Scientist: The target is a tetratricopeptide repeat protein from Bacteroidales: MKERIRNLLSTERADEAIAELDAFRNAGGSMDDELFYLLGNAWRKKGNWQMAMNNYLEAVHLNPGSPAQQALDIANEILDFYNKDMYNQ

The starting antibody Fv, numbered sequentially along each chain, is: VH: QVELVQSGAEVKKPGESLKISCKGSGYNINDYFFGWVRQAPGKGLEWMGIIAPENDTTRYSPSFQGQVTISADKSISTAYLQWSSLKASDTAMYYCATFNILLFALEYWGQGTLVTVSS VL: DIALTQPASVSGSPGQSITISCTGTSSDVGKNIIVSWYQQHPGKAPKLMIYDNVLRPSGVSNRFSGSKSGNTASLTISGLQAEDEADYYCSSVDLKRSFLVFGGGTKLTVL

Predicted starting complex, target first:
Amino acid sequence: MKERIRNLLSTERADEAIAELDAFRNAGGSMDDELFYLLGNAWRKKGNWQMAMNNYLEAVHLNPGSPAQQALDIANEILDFYNKDMYNQ
Amino acid sequence: QVELVQSGAEVKKPGESLKISCKGSGYNINDYFFGWVRQAPGKGLEWMGIIAPENDTTRYSPSFQGQVTISADKSISTAYLQWSSLKASDTAMYYCATFNILLFALEYWGQGTLVTVSS
Amino acid sequence: DIALTQPASVSGSPGQSITISCTGTSSDVGKNIIVSWYQQHPGKAPKLMIYDNVLRPSGVSNRFSGSKSGNTASLTISGLQAEDEADYYCSSVDLKRSFLVFGGGTKLTVL
């Protein structure tokens, strides 16, 4: 499943990746840190920063050594760089 | 469809000023930051710095802080790299590239501007 | 400060697979960096080949694949072809100082 999700992200099919991960979770599938990271990447590719960062946080909670920690840090820096209005929320 | 077109090659003397440009087309400039990369003859890529054209926020590599000025004009989708006083060691190829905020990577690159600084 | 270490050169014959490594060496960086890879032919601008450690942008051949284990990223080129002869750079976002950093580059020679 993880390789399939990566292939979907590589081919700009982030909507399909999200749908597959949501279906897996809704069917009672156990989301590990790597699946949360991939779901975060899918939402990032769609430009939904809130959903991306929420999933990265879940990945880091499960595994502090996840690349989702760097993805979170980069996302925060980009958002600081790009749109200062987020600080007022 | 995305294209970055840089200004032409420059031959300058030490102490002269220079401003080179990078114009983007075929994309929404608000989705990208502009980065500048130096490549000295026969050497590797060196990161210089980045600008968010929406708000002019910049960050420089420590090696280039105070050595160059990065600026942008978002109304014409153009980034600039500027020296107040060129040195012979500034002789290099200079690339602009777009940092895609969704990919965390330099997605599109300009063709390069060769700057030659010699007596 | 992130430092990315690459071998200076690698070589292979047509049809072989080769791998180029990129290792983060700074203690200031967490151990799990996010890496991109760039190809540069002589006299040409670099081209993005891999991002997010493993993903290919549109238009990049599936002969190019990325992988990562710990703080070492790898670019693998399968079915090596003469046009793959180029310089290859890894890169990562460097939030503490410069925003971004490049590795030193690897010259790939196809024999």

Colleague: Every structure and effect here comes from a computational prediction, with no experiment to confirm it.

Scientist: What does heavy Arg59→His do in CDR-H2?

Colleague: Predicted affinity is about the same, so the starting design remains our template. Arginine forms a salt bridge with target Glu77 and rests against Phe81, while histidine only grazes Phe81. The bridge appears to be dispensable.

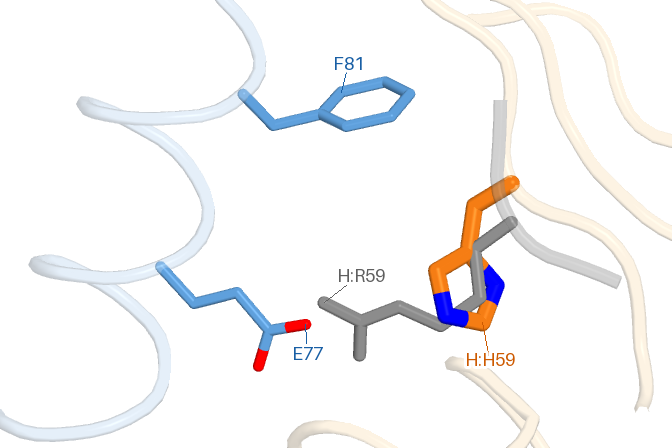
Heavy Arg59→His is shown with the old side chain in gray, the new one in orange, and target Glu77 and Phe81 in blue. Each close-up shows one of several predicted models, with close polar atoms joined by dashes; the text counts only contacts that most of the models share.

Scientist: And heavy Phe104→Ile, in CDR-H3?

Colleague: Predicted affinity is lower, and phenylalanine stays. Its ring reaches target Arg44, Trp49, Ala71, Ile74 and Ile78, of which isoleucine keeps only Arg44 and Ile74. Heavy Leu103 also loses touch with target Lys45. The smaller side chain probably underfills this largely hydrophobic patch.

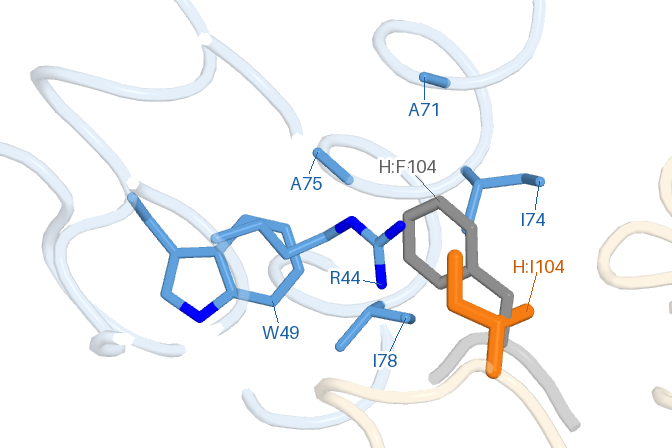
Heavy Phe104→Ile is shown among target Arg44, Trp49, Ala71, Ile74 and Ile78.

Scientist: What about light Leu95→Thr, in CDR-L3?

Colleague: This mutant has higher predicted affinity and becomes the template. Both residues lie against target Asp73, Ile74 and Glu77, and heavy Leu103 loses its contact with target Lys45, so the contacts don't explain the gain. A small polar residue may suit the two acidic neighbors better.

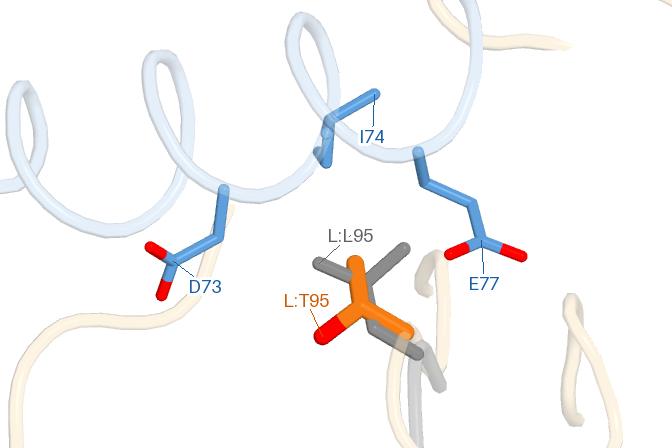
Light Leu95→Thr appears beside target Asp73, Ile74 and Glu77.

Scientist: How does heavy Phe33→Trp + light Thr95→Leu compare?

Colleague: Its predicted affinity is lower, so neither substitution is kept. In CDR-H1, tryptophan meets target Ile78, Phe81 and Tyr82 just as phenylalanine does. Light 95 keeps its partners too, and heavy Thr57 gains target Lys84. Restoring leucine undoes the previous gain and could account for the drop, leaving tryptophan's effect unclear.

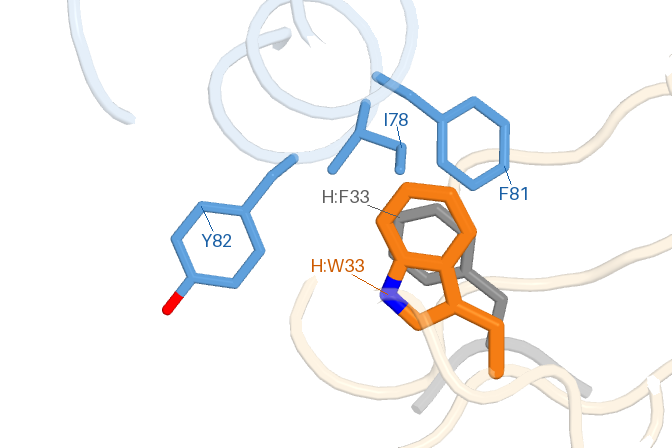
Heavy Phe33→Trp is drawn with target Ile78, Phe81 and Tyr82.

Scientist: What happens with heavy Asp31→Asn + heavy Phe33→Leu?

Colleague: Predicted affinity hardly moves, and the template stands. Either residue at heavy 31 only brushes target Tyr82. Leucine keeps target Phe81 and Tyr82 but gives up Ile78, while heavy Leu102 gains target Lys45 and light Ile34 gains target Pro67. In this pairing, at least, heavy 33 needn't be aromatic.

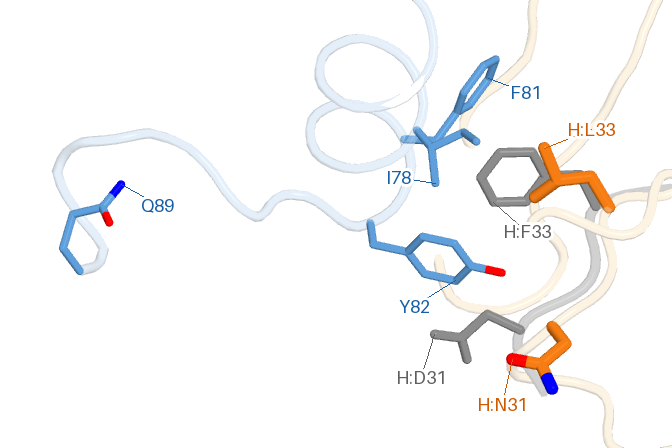
Heavy Asp31→Asn + heavy Phe33→Leu is shown near target Ile78, Phe81 and Tyr82.

Scientist: And heavy Ala52→Leu, in CDR-H2?

Colleague: Predicted affinity is higher, and leucine joins the template. Alanine touches only target Phe81, whereas leucine spans Phe81 and Tyr82. Covering both rings plausibly outweighs the contacts lost nearby: heavy Phe33 with target Ile78, heavy Ile101 with target Tyr82, and heavy Leu102 with target Trp49.

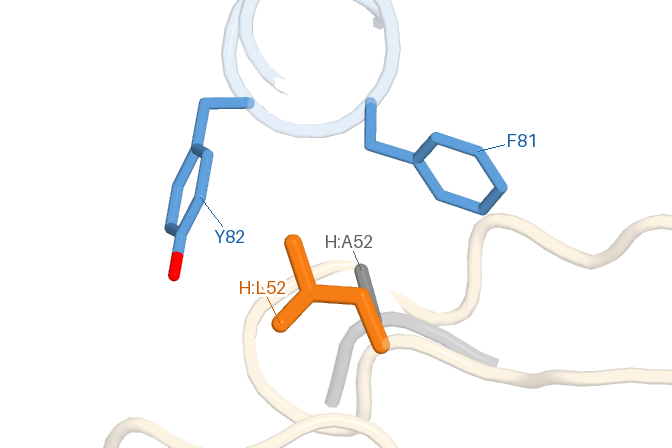
Heavy Ala52→Leu appears next to target Phe81 and Tyr82.

Scientist: What does light Ile34→Phe do in CDR-L1?

Colleague: Predicted affinity is far lower, so isoleucine stays. The ring keeps target Gln70 and Ala71 and adds Ile74, but the backbone hydrogen bonds from light 34 and light Val93 to target Gln70 disappear. Light Leu55 also loses target Leu9. The ring may be too bulky, shifting how the light chain sits.

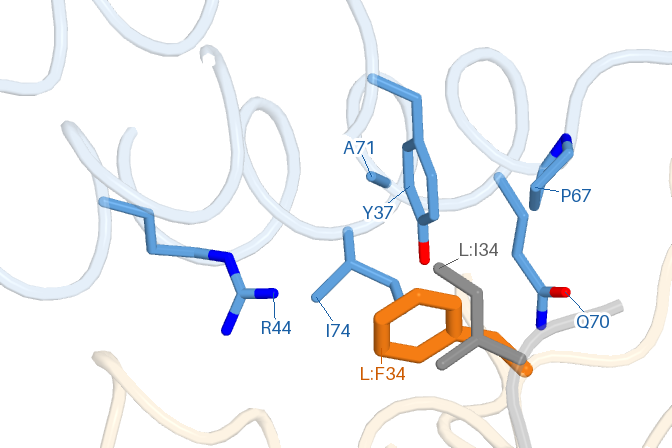
Light Ile34→Phe is shown with target Pro67, Gln70, Ala71 and Ile74.

Scientist: How about light Asn32→Arg, in the same loop?

Colleague: There is little change in predicted affinity, and it isn't adopted. Asparagine lies against target Pro67, and arginine against Gly65 and Gln69 instead, while light Thr95 loses target Glu77. It looks like an even trade.

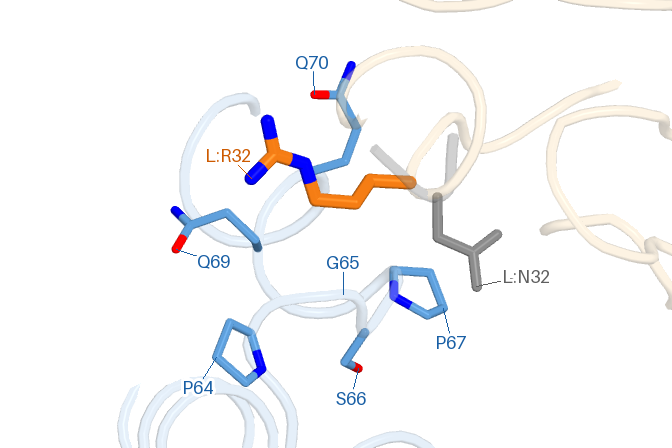
Light Asn32→Arg is drawn beside target Gly65, Pro67 and Gln69.

Scientist: And heavy Ile101→Tyr, in CDR-H3?

Colleague: That gives lower predicted affinity, so the template keeps isoleucine. Both side chains contact target Trp49 and Ile78. With tyrosine, however, heavy Phe104 loses target Ile78, and light Arg56 loses its backbone hydrogen bond to target Ser10. The larger ring seems to disturb other contacts without adding any.

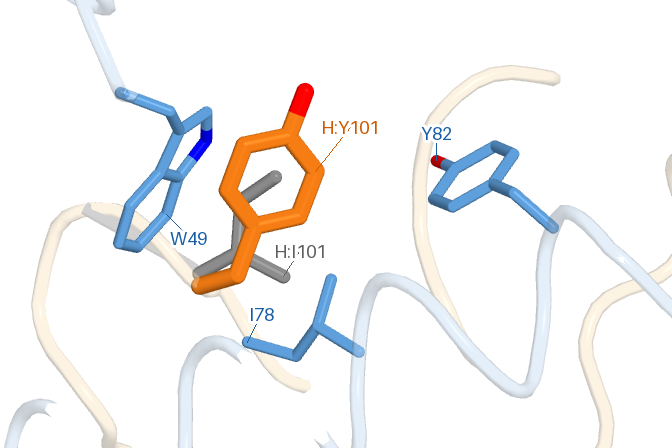
Heavy Ile101→Tyr appears with target Trp49, Ile78 and Tyr82.

Scientist: What comes of light Leu55→Asn, in CDR-L2?

Colleague: Predicted affinity is roughly level, and leucine stays. Asparagine swaps contacts with target Arg6 and Leu9 for packing and a hydrogen bond at Ser10. Light Arg56 loses its own bond to that serine, while light Tyr51 settles against target Lys45. These changes may cancel out.

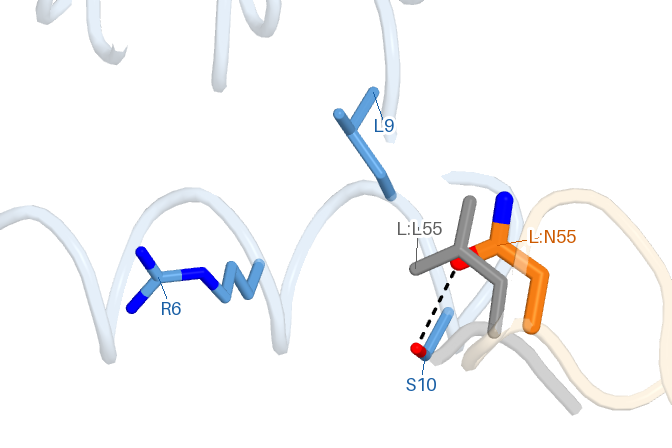
Light Leu55→Asn is shown near target Arg6, Leu9 and Ser10.

Scientist: What about light Asn32→Arg + light Tyr51→Thr?

Colleague: Together they give higher predicted affinity, and both enter the template. Arginine again trades target Pro67 for Gly65 and Gln69. At light 51, in the framework, tyrosine's hydrogen bond to target Lys45 goes, and threonine scarcely reaches that lysine, which now forms a salt bridge with light Asp52. Heavy Leu102 regains target Trp49, though light Ile34 and Ser92 lose hydrogen bonds to target Gln70.

Since arginine alone makes little difference, the gain likely comes from threonine or from the combination. Removing the ring may free the lysine to pair with the aspartate.

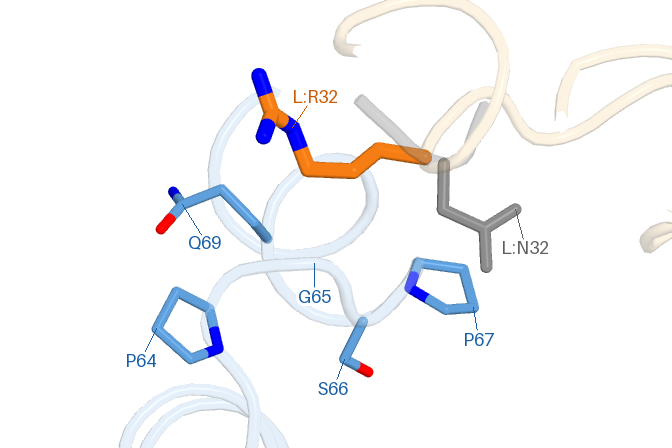
Light Asn32→Arg is drawn with target Pro64, Gly65, Ser66, Pro67 and Gln69.

Scientist: How does heavy Leu103→Arg fare in CDR-H3?

Colleague: Predicted affinity is essentially unchanged, so leucine remains. It only skims target Arg44 and Lys45, whereas arginine makes a salt bridge with target Glu12. The cost of taking water away from both charges may offset their attraction.

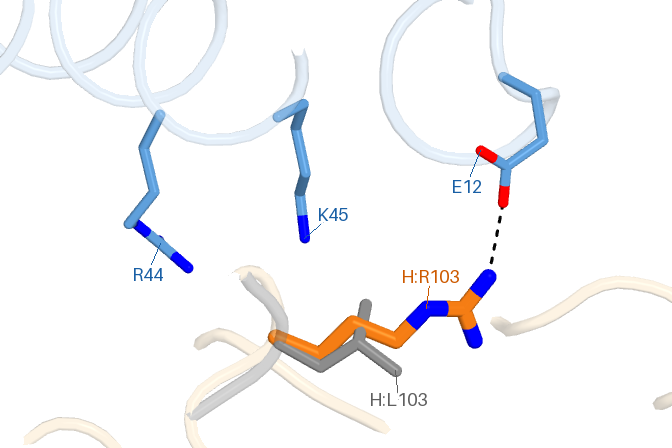
Heavy Leu103→Arg appears among target Glu12, Arg44 and Lys45.

Scientist: And light Ile34→Val?

Colleague: This mutant is lower in predicted affinity and is set aside. Valine keeps target Gln70 but exchanges Ala71 for Pro67. Hydrogen bonds to target Gln70 return from the valine backbone and from light Ser92, yet don't compensate. Taken with phenylalanine, this suggests that isoleucine's size and shape matter more than those bonds.

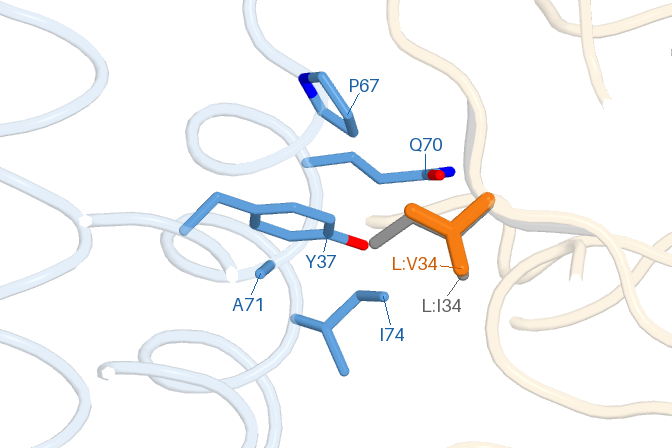
Light Ile34→Val is shown beside target Pro67, Gln70 and Ala71.

Scientist: What does heavy Arg59→Lys do?

Colleague: It leaves predicted affinity about where it is, and arginine stays. Lysine preserves both the salt bridge to target Glu77 and the contact with Phe81. Like histidine, it points to a tolerant position.

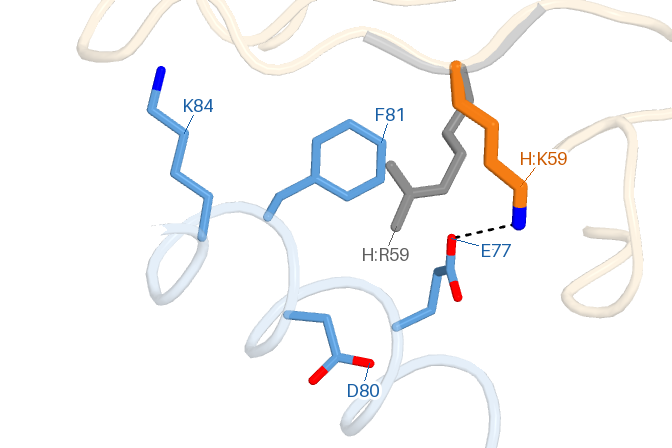
Heavy Arg59→Lys is drawn near target Glu77 and Phe81.

Scientist: And heavy Thr57→Glu, also in CDR-H2?

Colleague: Predicted affinity is similar, so the template holds. Both residues rest against target Phe81 and Lys84. Glutamate forms no salt bridge with that lysine, which may be why its charge adds nothing evident.

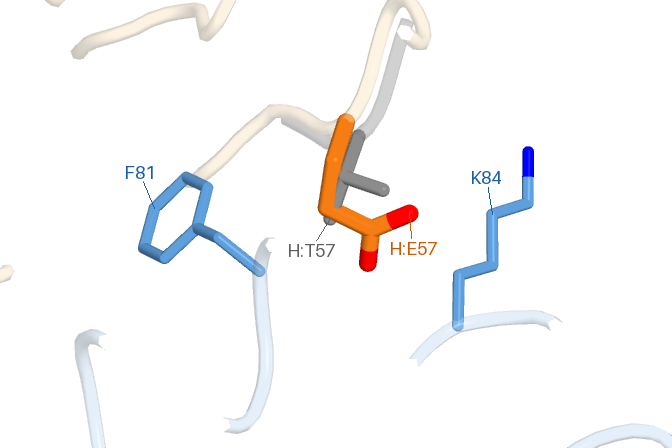
Heavy Thr57→Glu appears alongside target Phe81 and Lys84.

Scientist: What happens with heavy Leu102→Trp + light Val54→Tyr?

Colleague: Predicted affinity is lower, and neither is carried forward. In CDR-H3, tryptophan keeps target Trp49 and adds packing against Arg44 and Gly47. Its backbone still bonds to target Arg44, but no longer to Lys45. In CDR-L2, tyrosine keeps target Arg6 and adds Leu38 and a hydrogen bond to Asn41, while light Leu55 loses target Arg6. The added bulk may displace better contacts, but neither substitution can be singled out.

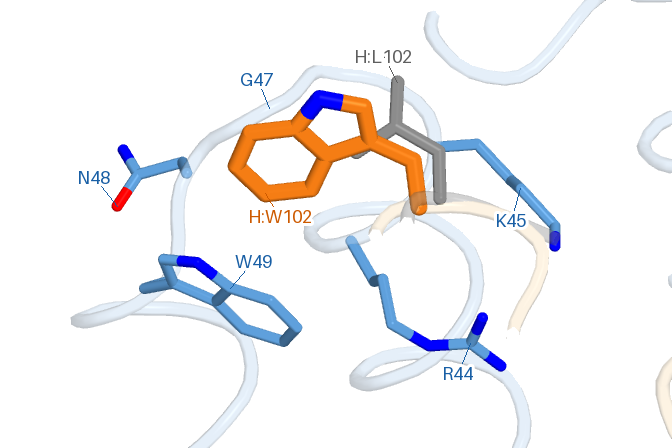
Heavy Leu102→Trp is shown with target Arg44, Lys45, Gly47 and Trp49.

Scientist: Which design is best overall?

Colleague: The one carrying heavy Ala52→Leu + light Asn32→Arg + light Tyr51→Thr + light Leu95→Thr. Its predicted affinity is far higher than the starting design's, and its interface is modelled with confidence.

Its sequence is: VH: QVELVQSGAEVKKPGESLKISCKGSGYNINDYFFGWVRQAPGKGLEWMGIILPENDTTRYSPSFQGQVTISADKSISTAYLQWSSLKASDTAMYYCATFNILLFALEYWGQGTLVTVSS VL: DIALTQPASVSGSPGQSITISCTGTSSDVGKRIIVSWYQQHPGKAPKLMITDNVLRPSGVSNRFSGSKSGNTASLTISGLQAEDEADYYCSSVDTKRSFLVFGGGTKLTVL

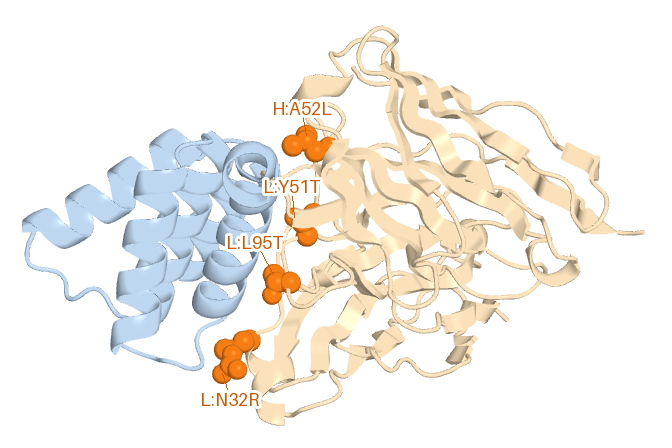
The whole final complex is shown with the target in pale blue, the binder in pale orange, and side chains that differ from the start as orange spheres.

Scientist: So what does this target want from a binder?

Colleague: The predictions favor a closely fitted hydrophobic center. That means an aromatic ring at heavy 104 against target Trp49, Ala71, Ile74 and Ile78, leucine at heavy 52 across target Phe81 and Tyr82, and isoleucine at both heavy 101 and light 34.

Around it, they favor a small polar threonine at light 95 beside target Asp73 and Glu77. They also favor light Thr51 together with Arg32, a pairing in which light Asp52 bridges target Arg44 and Lys45. Heavy 57, 59 and 103 and light 55 tolerate the substitutions tried, and an extra salt bridge or hydrogen bond is no guarantee of higher predicted affinity.

They argue against shrinking heavy Phe104 to isoleucine, putting tyrosine at heavy 101, making light Ile34 either larger or smaller, and combining bulky aromatics at heavy 102 and light 54.